Interviewer: The target is a bacterial DUF2442 domain-containing protein.

Target sequence: MVVSIEKADYKGEYVINLRFSDGLERNIDFRSFLQSAKNPMTKKYLDKELFKTFTIDYGDLIWNDYEMCFPVWDLHEGRI

Starting antibody Fv: VH: QVQLQESGPGLVKPSETLSLTCTVSGFSPNSYSVHWVRQAPGKGLEWLGVITRKGKTFYNTPFTSRLTISVDTSKNQFSLKLSSVTAADTAVYYCARSDRRYFDHWGQGTLVTVSS VL: EIVLTQSPDFQSVTPKEKVTITCRASQSVFRSLHWYQQKPDQSPKLLIKHASELESGIPSRFSGSGSGTDFTLTINSLEAEDAATYYCQQMFVVPYTFGQGTKLEIK

Backbone model:
Amino acid sequence: MVVSIEKADYKGEYVINLRFSDGLERNIDFRSFLQSAKNPMTKKYLDKELFKTFTIDYGDLIWNDYEMCFPVWDLHEGRI
Amino acid sequence: QVQLQESGPGLVKPSETLSLTCTVSGFSPNSYSVHWVRQAPGKGLEWLGVITRKGKTFYNTPFTSRLTISVDTSKNQFSLKLSSVTAADTAVYYCARSDRRYFDHWGQGTLVTVSS
Amino acid sequence: EIVLTQSPDFQSVTPKEKVTITCRASQSVFRSLHWYQQKPDQSPKLLIKHASELESGIPSRFSGSGSGTDFTLTINSLEAEDAATYYCQQMFVVPYTFGQGTKLEIK
């Protein structure tokens, strides 16, 4: 059974609330990962206006049409 | 069944533009991303870029000024143009499909040699 | 860019032995790490997706593990047809990158 993301709500700063297809909800804080990232294509999302442009596509949490895409199972486990 | 086939000239002169076509069947060009990957003789795989199902392009950093990837959905064709080629651009060129997150189908590849 | 470093570059192996190939990422890619097999004069073929998910039609002797920066491809009982070059690939963030490859030859 594949888990997917049904809804993503911005909660301020770098926090997104995710609701998964199995009913789980999590607040995921992306700050620590983004601050430690070395790749410029990841680090640019420290700009909060860019960070807020996330969307759900086919149950995936993505930025800029898969420029950056977190695997659903890592988000479901809360391992960011 | 899903198929991708690269085609184009096998020999290109230095400073000219390398032009390749990837003809696809068994899926709609609007539903998948298509990537271009190359492999210099005896070397590893190098990702060149992608055109997403929404038409957005991303290019690998060294190629941003020379590479254009496009699609003609009415012909089921993706195109790659790489300008100002040198001998370093000699490689087998592949197109590959992804449904979002990994390459599930690859073309057979076409060798392009850059030689004066 | 995210650099993927494979180890070893090359290994000469005996059939039926266990083979382990590693891939290390310069930044976490979580489980967005995939493995491809390329036999001589052929296109690459997907083996393992999302670090550990075996692609349909791939023999169960292949397995993958890892998350974040350290990943392993294992062939539990090598067969002659497994002589090939193996590549890891990340698709967490563009530009997508491949490891430099690991070539396996049969002794």

All structures and binding changes discussed here are computed predictions, not measurements.

What happens with H:p.Lys56Leu, numbering sequentially along the heavy (H:) and light (L:) chains?

Designer: It is predicted to destabilize the complex. H:Lys56, in CDR-H2, rests against target Asn64 and hydrogen-bonds to it. Leucine keeps the contact but cannot make the bond, which probably explains the cost. Nearby, the salt bridge to target Asp57 passes from H:Arg53 to H:Lys54, and H:Arg53 gains a hydrogen bond to target Tyr58. The starting design remains the parent sequence.

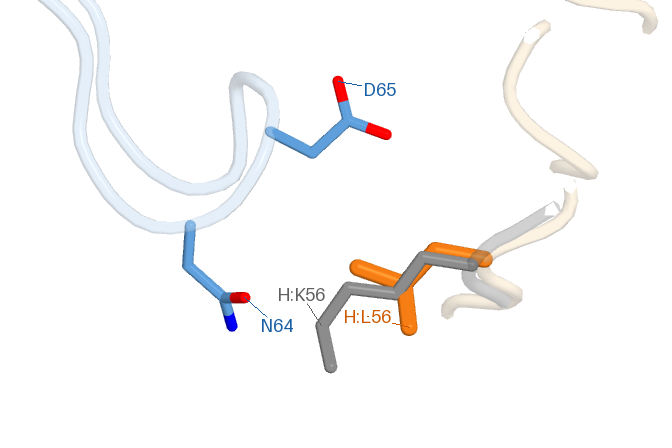
H:p.Lys56Leu beside target Asn64 and Asp65, with the old side chain gray, the new one orange and target residues blue. Dashes in these pictures mark polar contacts in a single prediction; the text goes by what most predictions agree on, which may be fewer bonds.

Interviewer: What about H:p.Arg101Thr in CDR-H3?

Designer: The modelled interface improves. Arginine forms a salt bridge with target Asp60, whereas threonine lies against target Tyr66. The bridge to target Asp57 again shifts from H:Arg53 to H:Lys54. A compact side chain may suit this spot well enough to outweigh the lost charge pair. This mutant becomes the parent sequence.

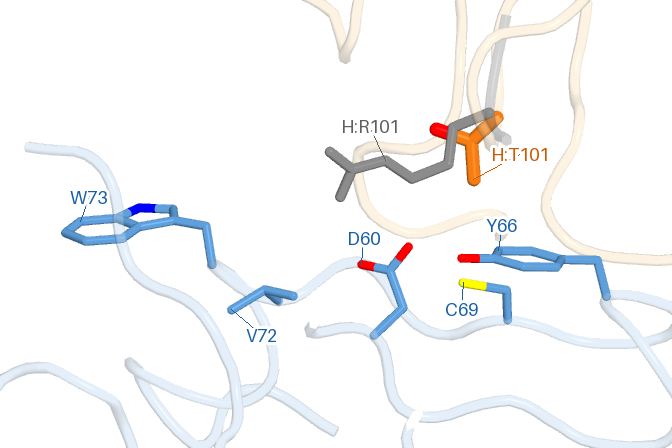
H:p.Arg101Thr with target Asp60, Tyr66, Cys69, Val72 and Trp73.

Interviewer: How does H:p.Thr52Asn fare?

Designer: It is expected to reduce affinity sharply. H:Thr52, in CDR-H2, sits against target Asp65 and hydrogen-bonds to it, while asparagine hardly makes contact. H:Lys54 also loses touch with that aspartate, and H:Thr101 with target Tyr66. Threonine's geometry seems to matter beyond its polarity, and it stays.

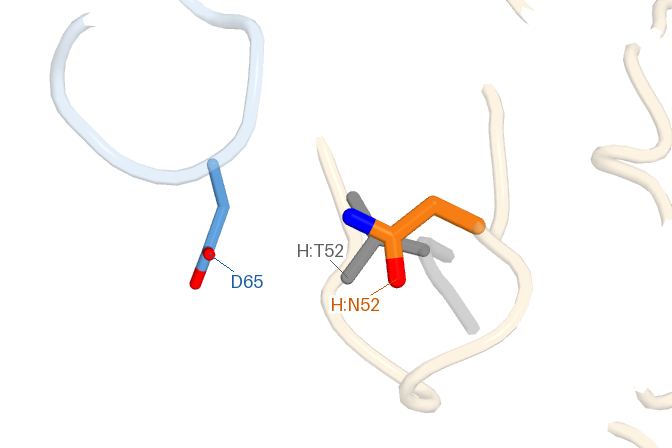
H:p.Thr52Asn next to target Asp65.

Interviewer: And L:p.Arg31Thr, in CDR-L1?

Designer: This replacement is predicted to boost binding. Arginine contacts target Trp73 and forms salt bridges with target Asp74 and Glu77, but sits near the positive charge of target Arg79. Threonine keeps the packing and backbone hydrogen bond to Asp74 and adds a side-chain bond to it, while L:Ser32 settles against target Pro71. The new bond and relief from repulsion plausibly repay the lost bridges. It joins H:p.Arg101Thr in the parent sequence.

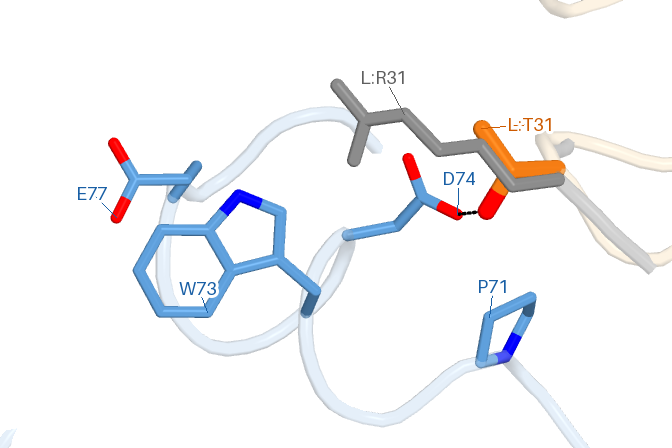
L:p.Arg31Thr with target Pro71, Trp73, Asp74 and Glu77.

Interviewer: What does H:p.Lys56Leu do in this new background?

Designer: It is again computed to be unfavorable. A hydrogen bond to target Asn64 gives way to simple packing, supporting the idea that this amide prefers a polar partner. Lysine is retained.

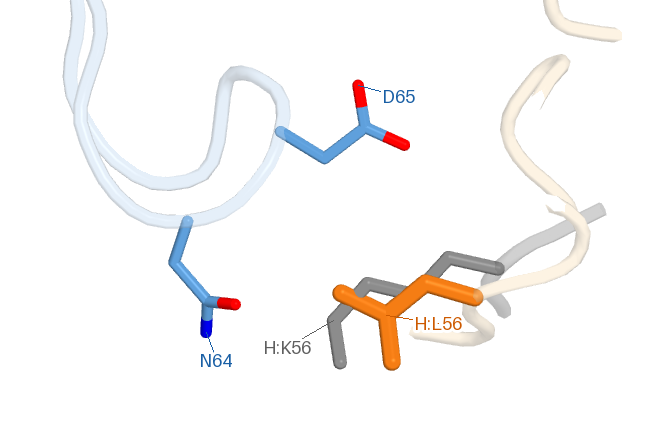
H:p.Lys56Leu in the updated background, beside target Asn64 and Asp65.

Interviewer: What comes of H:p.Arg53Ile?

Designer: Predicted binding is essentially unchanged. Either side chain at this CDR-H2 position leans on target Tyr58, so the charge appears dispensable here. H:Thr101 loses its contact with target Tyr66 at no evident cost. The parent sequence stands.

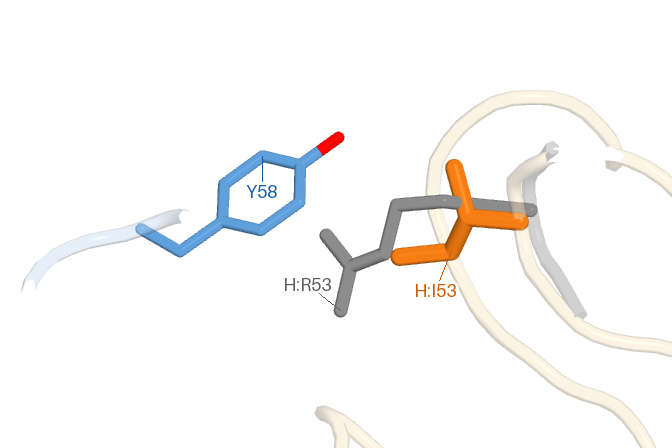
H:p.Arg53Ile alongside target Tyr58.

Interviewer: And L:p.Ser32Gly?

Designer: It is computed to be neutral. Without a side chain, this CDR-L1 residue only grazes target Pro71, suggesting that serine's contact with the ring contributes little. The mutant is not carried forward.

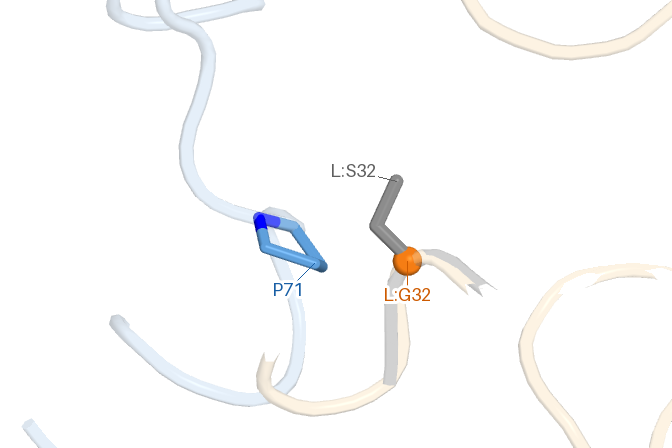
L:p.Ser32Gly near target Pro71.

Interviewer: What is the effect of L:p.Gln27Arg?

Designer: The modelled interface deteriorates severely. L:Gln27, in CDR-L1, contacts target Ala37 and hydrogen-bonds to target Thr42 and the backbone of target Lys38 and Asn39. Arginine merely lies against Lys38, and framework residue L:Ile2 loses its contact with Asn39. The longer, positive side chain apparently cannot reproduce the amide's bonding network, so glutamine stays.

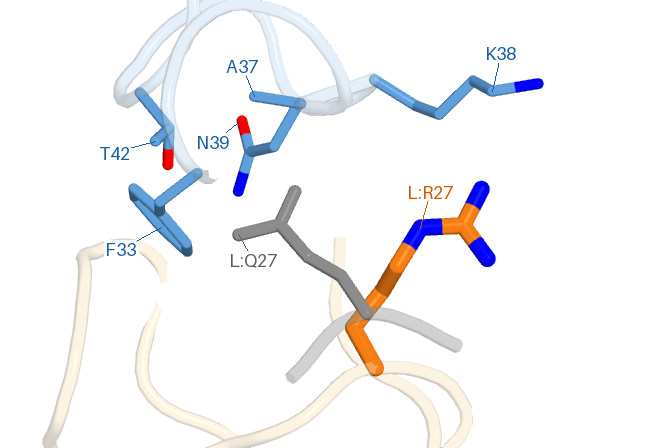
L:p.Gln27Arg with target Phe33, Ala37, Lys38, Asn39 and Thr42.

Interviewer: How about L:p.Pro95Leu in CDR-L3?

Designer: It is predicted to diminish binding. Proline only brushes target Met41, and leucine finds no consistent partner. Elsewhere, H:Thr101 gains contact with target Cys69 and H:Phe58 loses target Asn64. These contacts do not clearly explain the result, though proline may help hold the loop's shape. It is kept.

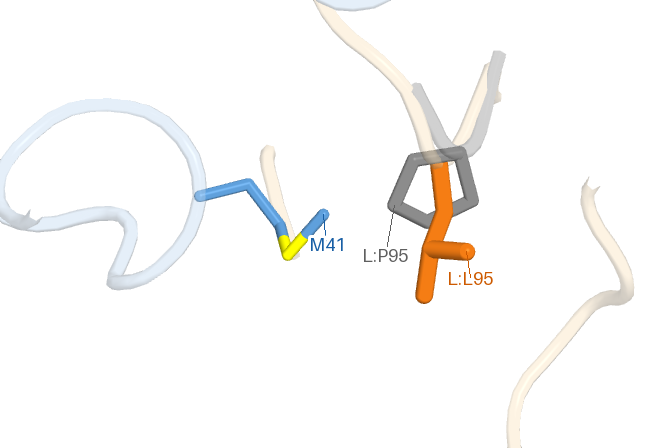
L:p.Pro95Leu near target Met41.

Interviewer: What happens with L:p.Phe92Thr, in the same loop?

Designer: This mutant is predicted to destabilize the complex greatly. The phenyl ring nestles among target Phe33, Met68, Cys69 and Phe70. Threonine preserves the main-chain hydrogen bond with Cys69 but packs only against Phe33, probably leaving this hydrophobic site underfilled. L:Gln27 also loses its bonds to the target backbone, and L:Ile2 its contact with target Asn39. New links from L:Val93 to target Phe33 and L:Val94 to target Asn39 do not appear to compensate. The parent sequence is unchanged.

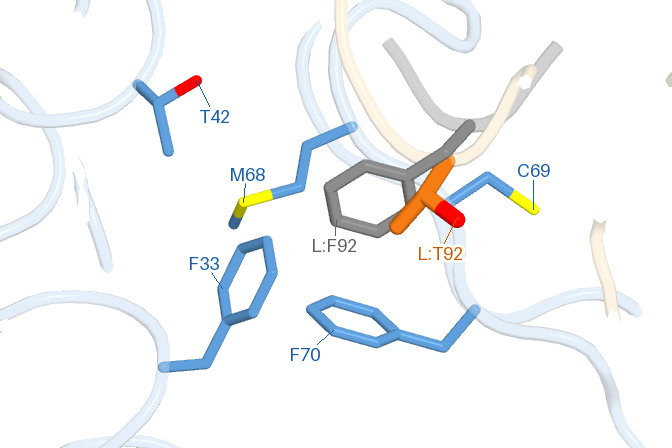
L:p.Phe92Thr among target Phe33, Thr42, Met68, Cys69 and Phe70.

Interviewer: And L:p.Phe92Tyr?

Designer: That is computed to be strongly unfavorable too. Tyrosine retains the main-chain bond and most of the packing, though not against target Cys69. It gains a hydrogen bond to target Thr42, while L:Gln27 loses its own bond there and its contact with target Ala37. The added hydroxyl may compete with the glutamine, so a new bond need not be a net gain. Phenylalanine remains.

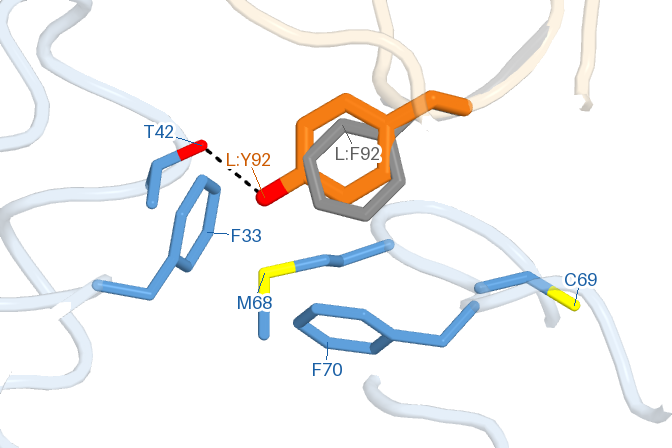
L:p.Phe92Tyr among target Phe33, Thr42, Met68, Cys69 and Phe70.

Interviewer: What does H:p.Arg100His do?

Designer: Expected affinity stays about level. Histidine keeps this CDR-H3 position against target Tyr66 but gives up the salt bridge to target Asp60, and H:Thr101 loses contact with the tyrosine. As at H:101, pairing with Asp60 seems inessential. The parent sequence keeps arginine.

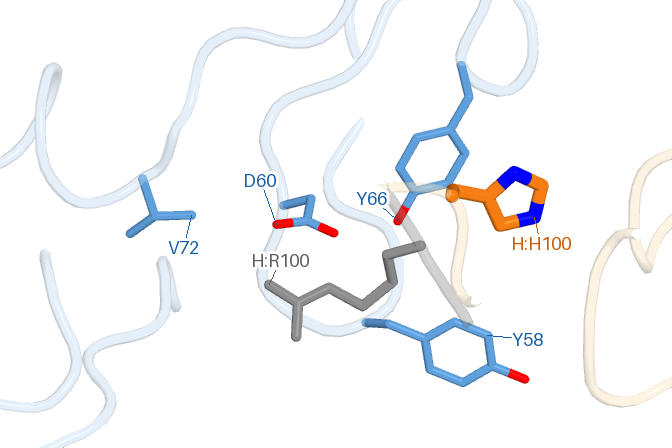
H:p.Arg100His with target Tyr58, Asp60, Tyr66 and Val72.

Interviewer: How does L:p.Tyr96Phe compare?

Designer: The modelled interface is about as good as before. L:Tyr96, in CDR-L3, hydrogen-bonds to the backbone of target Tyr66, which phenylalanine scarcely reaches. That bond may do little more than repay the cost of removing water from the hydroxyl. The replacement is not adopted.

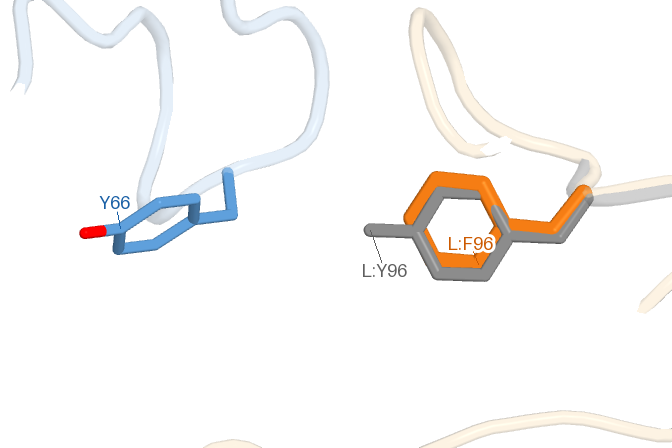
L:p.Tyr96Phe beside target Tyr66.

Interviewer: What about L:p.Ser32Asp?

Designer: It is expected to reduce affinity drastically. Serine touches target Pro71, but the mutant has no reliably predicted binding arrangement, so its contacts are unknown. Since glycine is tolerated, the likely problem is added charge or bulk beside a nonpolar surface. Serine stays.

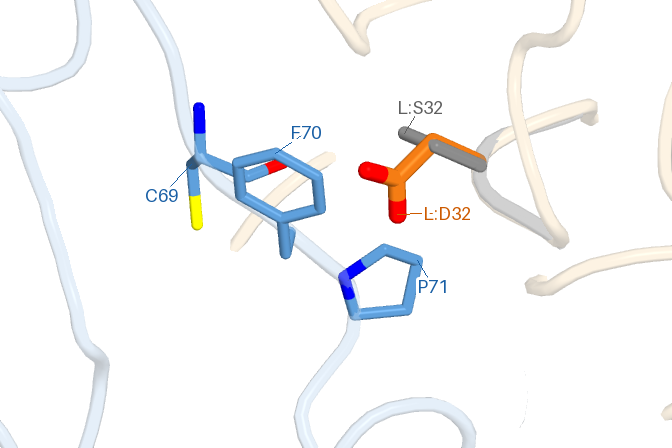
L:p.Ser32Asp overlaid on the parent sequence's pose, with target Cys69, Phe70 and Pro71.

Interviewer: And L:p.Phe30Leu?

Designer: It is predicted to stabilize the complex. Leucine at this CDR-L1 position keeps the ring's contacts with target Phe33, Phe70, Pro71 and Ile80, dropping the one with target Asp74. L:Ser28 now meets target Phe33, while L:Ser32 leaves Pro71. The smaller hydrophobic side chain may let the loop seat more comfortably. This mutant becomes the parent sequence.

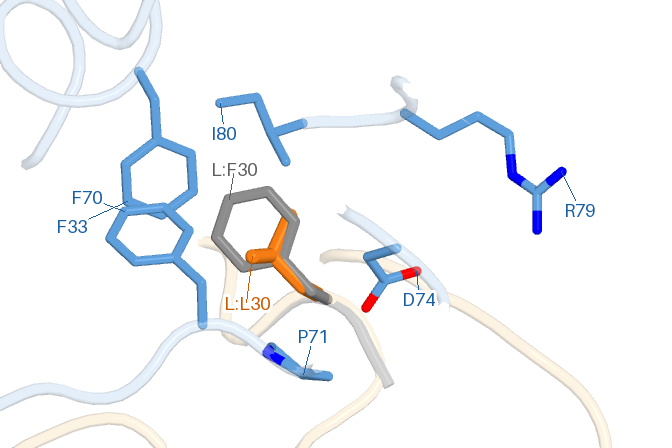
L:p.Phe30Leu with target Phe33, Phe70, Pro71, Asp74, Arg79 and Ile80.

Interviewer: What follows from L:p.Gln27Glu?

Designer: Little change in binding is predicted. Glutamate loses the bond to target Thr42 but lies along target Ala37, Lys38 and Asn39 and preserves the backbone hydrogen bonds. The contrast with arginine suggests that glutamine's shape and ability to accept those bonds are what count. The parent sequence keeps glutamine.

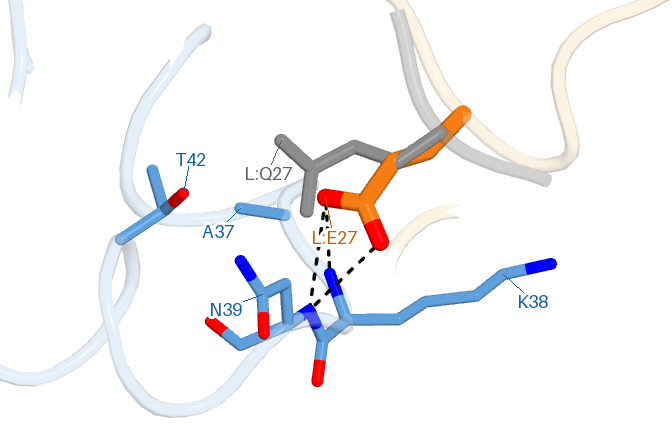
L:p.Gln27Glu with target Ala37, Lys38, Asn39 and Thr42.

Interviewer: Which design comes out best overall?

Designer: The one carrying H:p.Arg101Thr + L:p.Phe30Leu + L:p.Arg31Thr, a combination expected to enhance affinity greatly over the start, with a confidently modelled interface.

Its sequence: VH: QVQLQESGPGLVKPSETLSLTCTVSGFSPNSYSVHWVRQAPGKGLEWLGVITRKGKTFYNTPFTSRLTISVDTSKNQFSLKLSSVTAADTAVYYCARSDRTYFDHWGQGTLVTVSS VL: EIVLTQSPDFQSVTPKEKVTITCRASQSVLTSLHWYQQKPDQSPKLLIKHASELESGIPSRFSGSGSGTDFTLTINSLEAEDAATYYCQQMFVVPYTFGQGTKLEIK

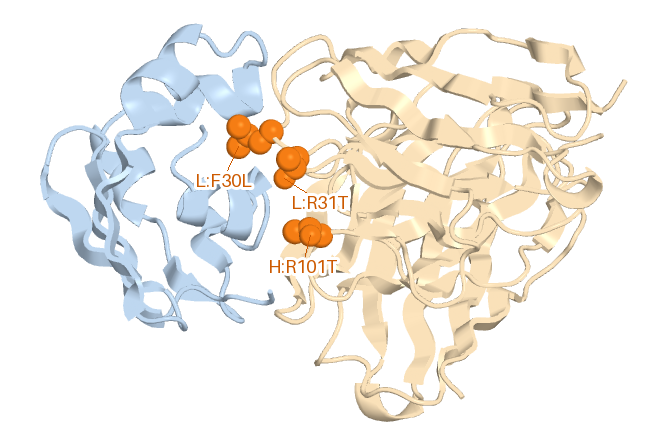
The whole final complex, with the target pale blue, the binder pale orange and side chains that differ from the start as orange spheres.

Interviewer: So what does this target want from a binder?

Designer: The predictions favor closely fitted hydrophobic side chains around target Phe33 and Phe70, namely L:Phe92 and L:Leu30. They also favor well-placed polar groups: glutamine or glutamate at L:27 for the backbone of target Lys38 and Asn39, L:Thr31 for target Asp74, H:Thr52 for target Asp65 and H:Lys56 for target Asn64. Threonine is preferred to arginine at both L:31 and H:101, despite the salt bridges lost, while H:53, H:100 and L:96 tolerate the replacements tried.

They argue against threonine or tyrosine at L:92, arginine at L:27, asparagine at H:52, and leucine at H:56 or L:95. At L:32, beside target Pro71, they favor a small, uncharged residue over aspartate.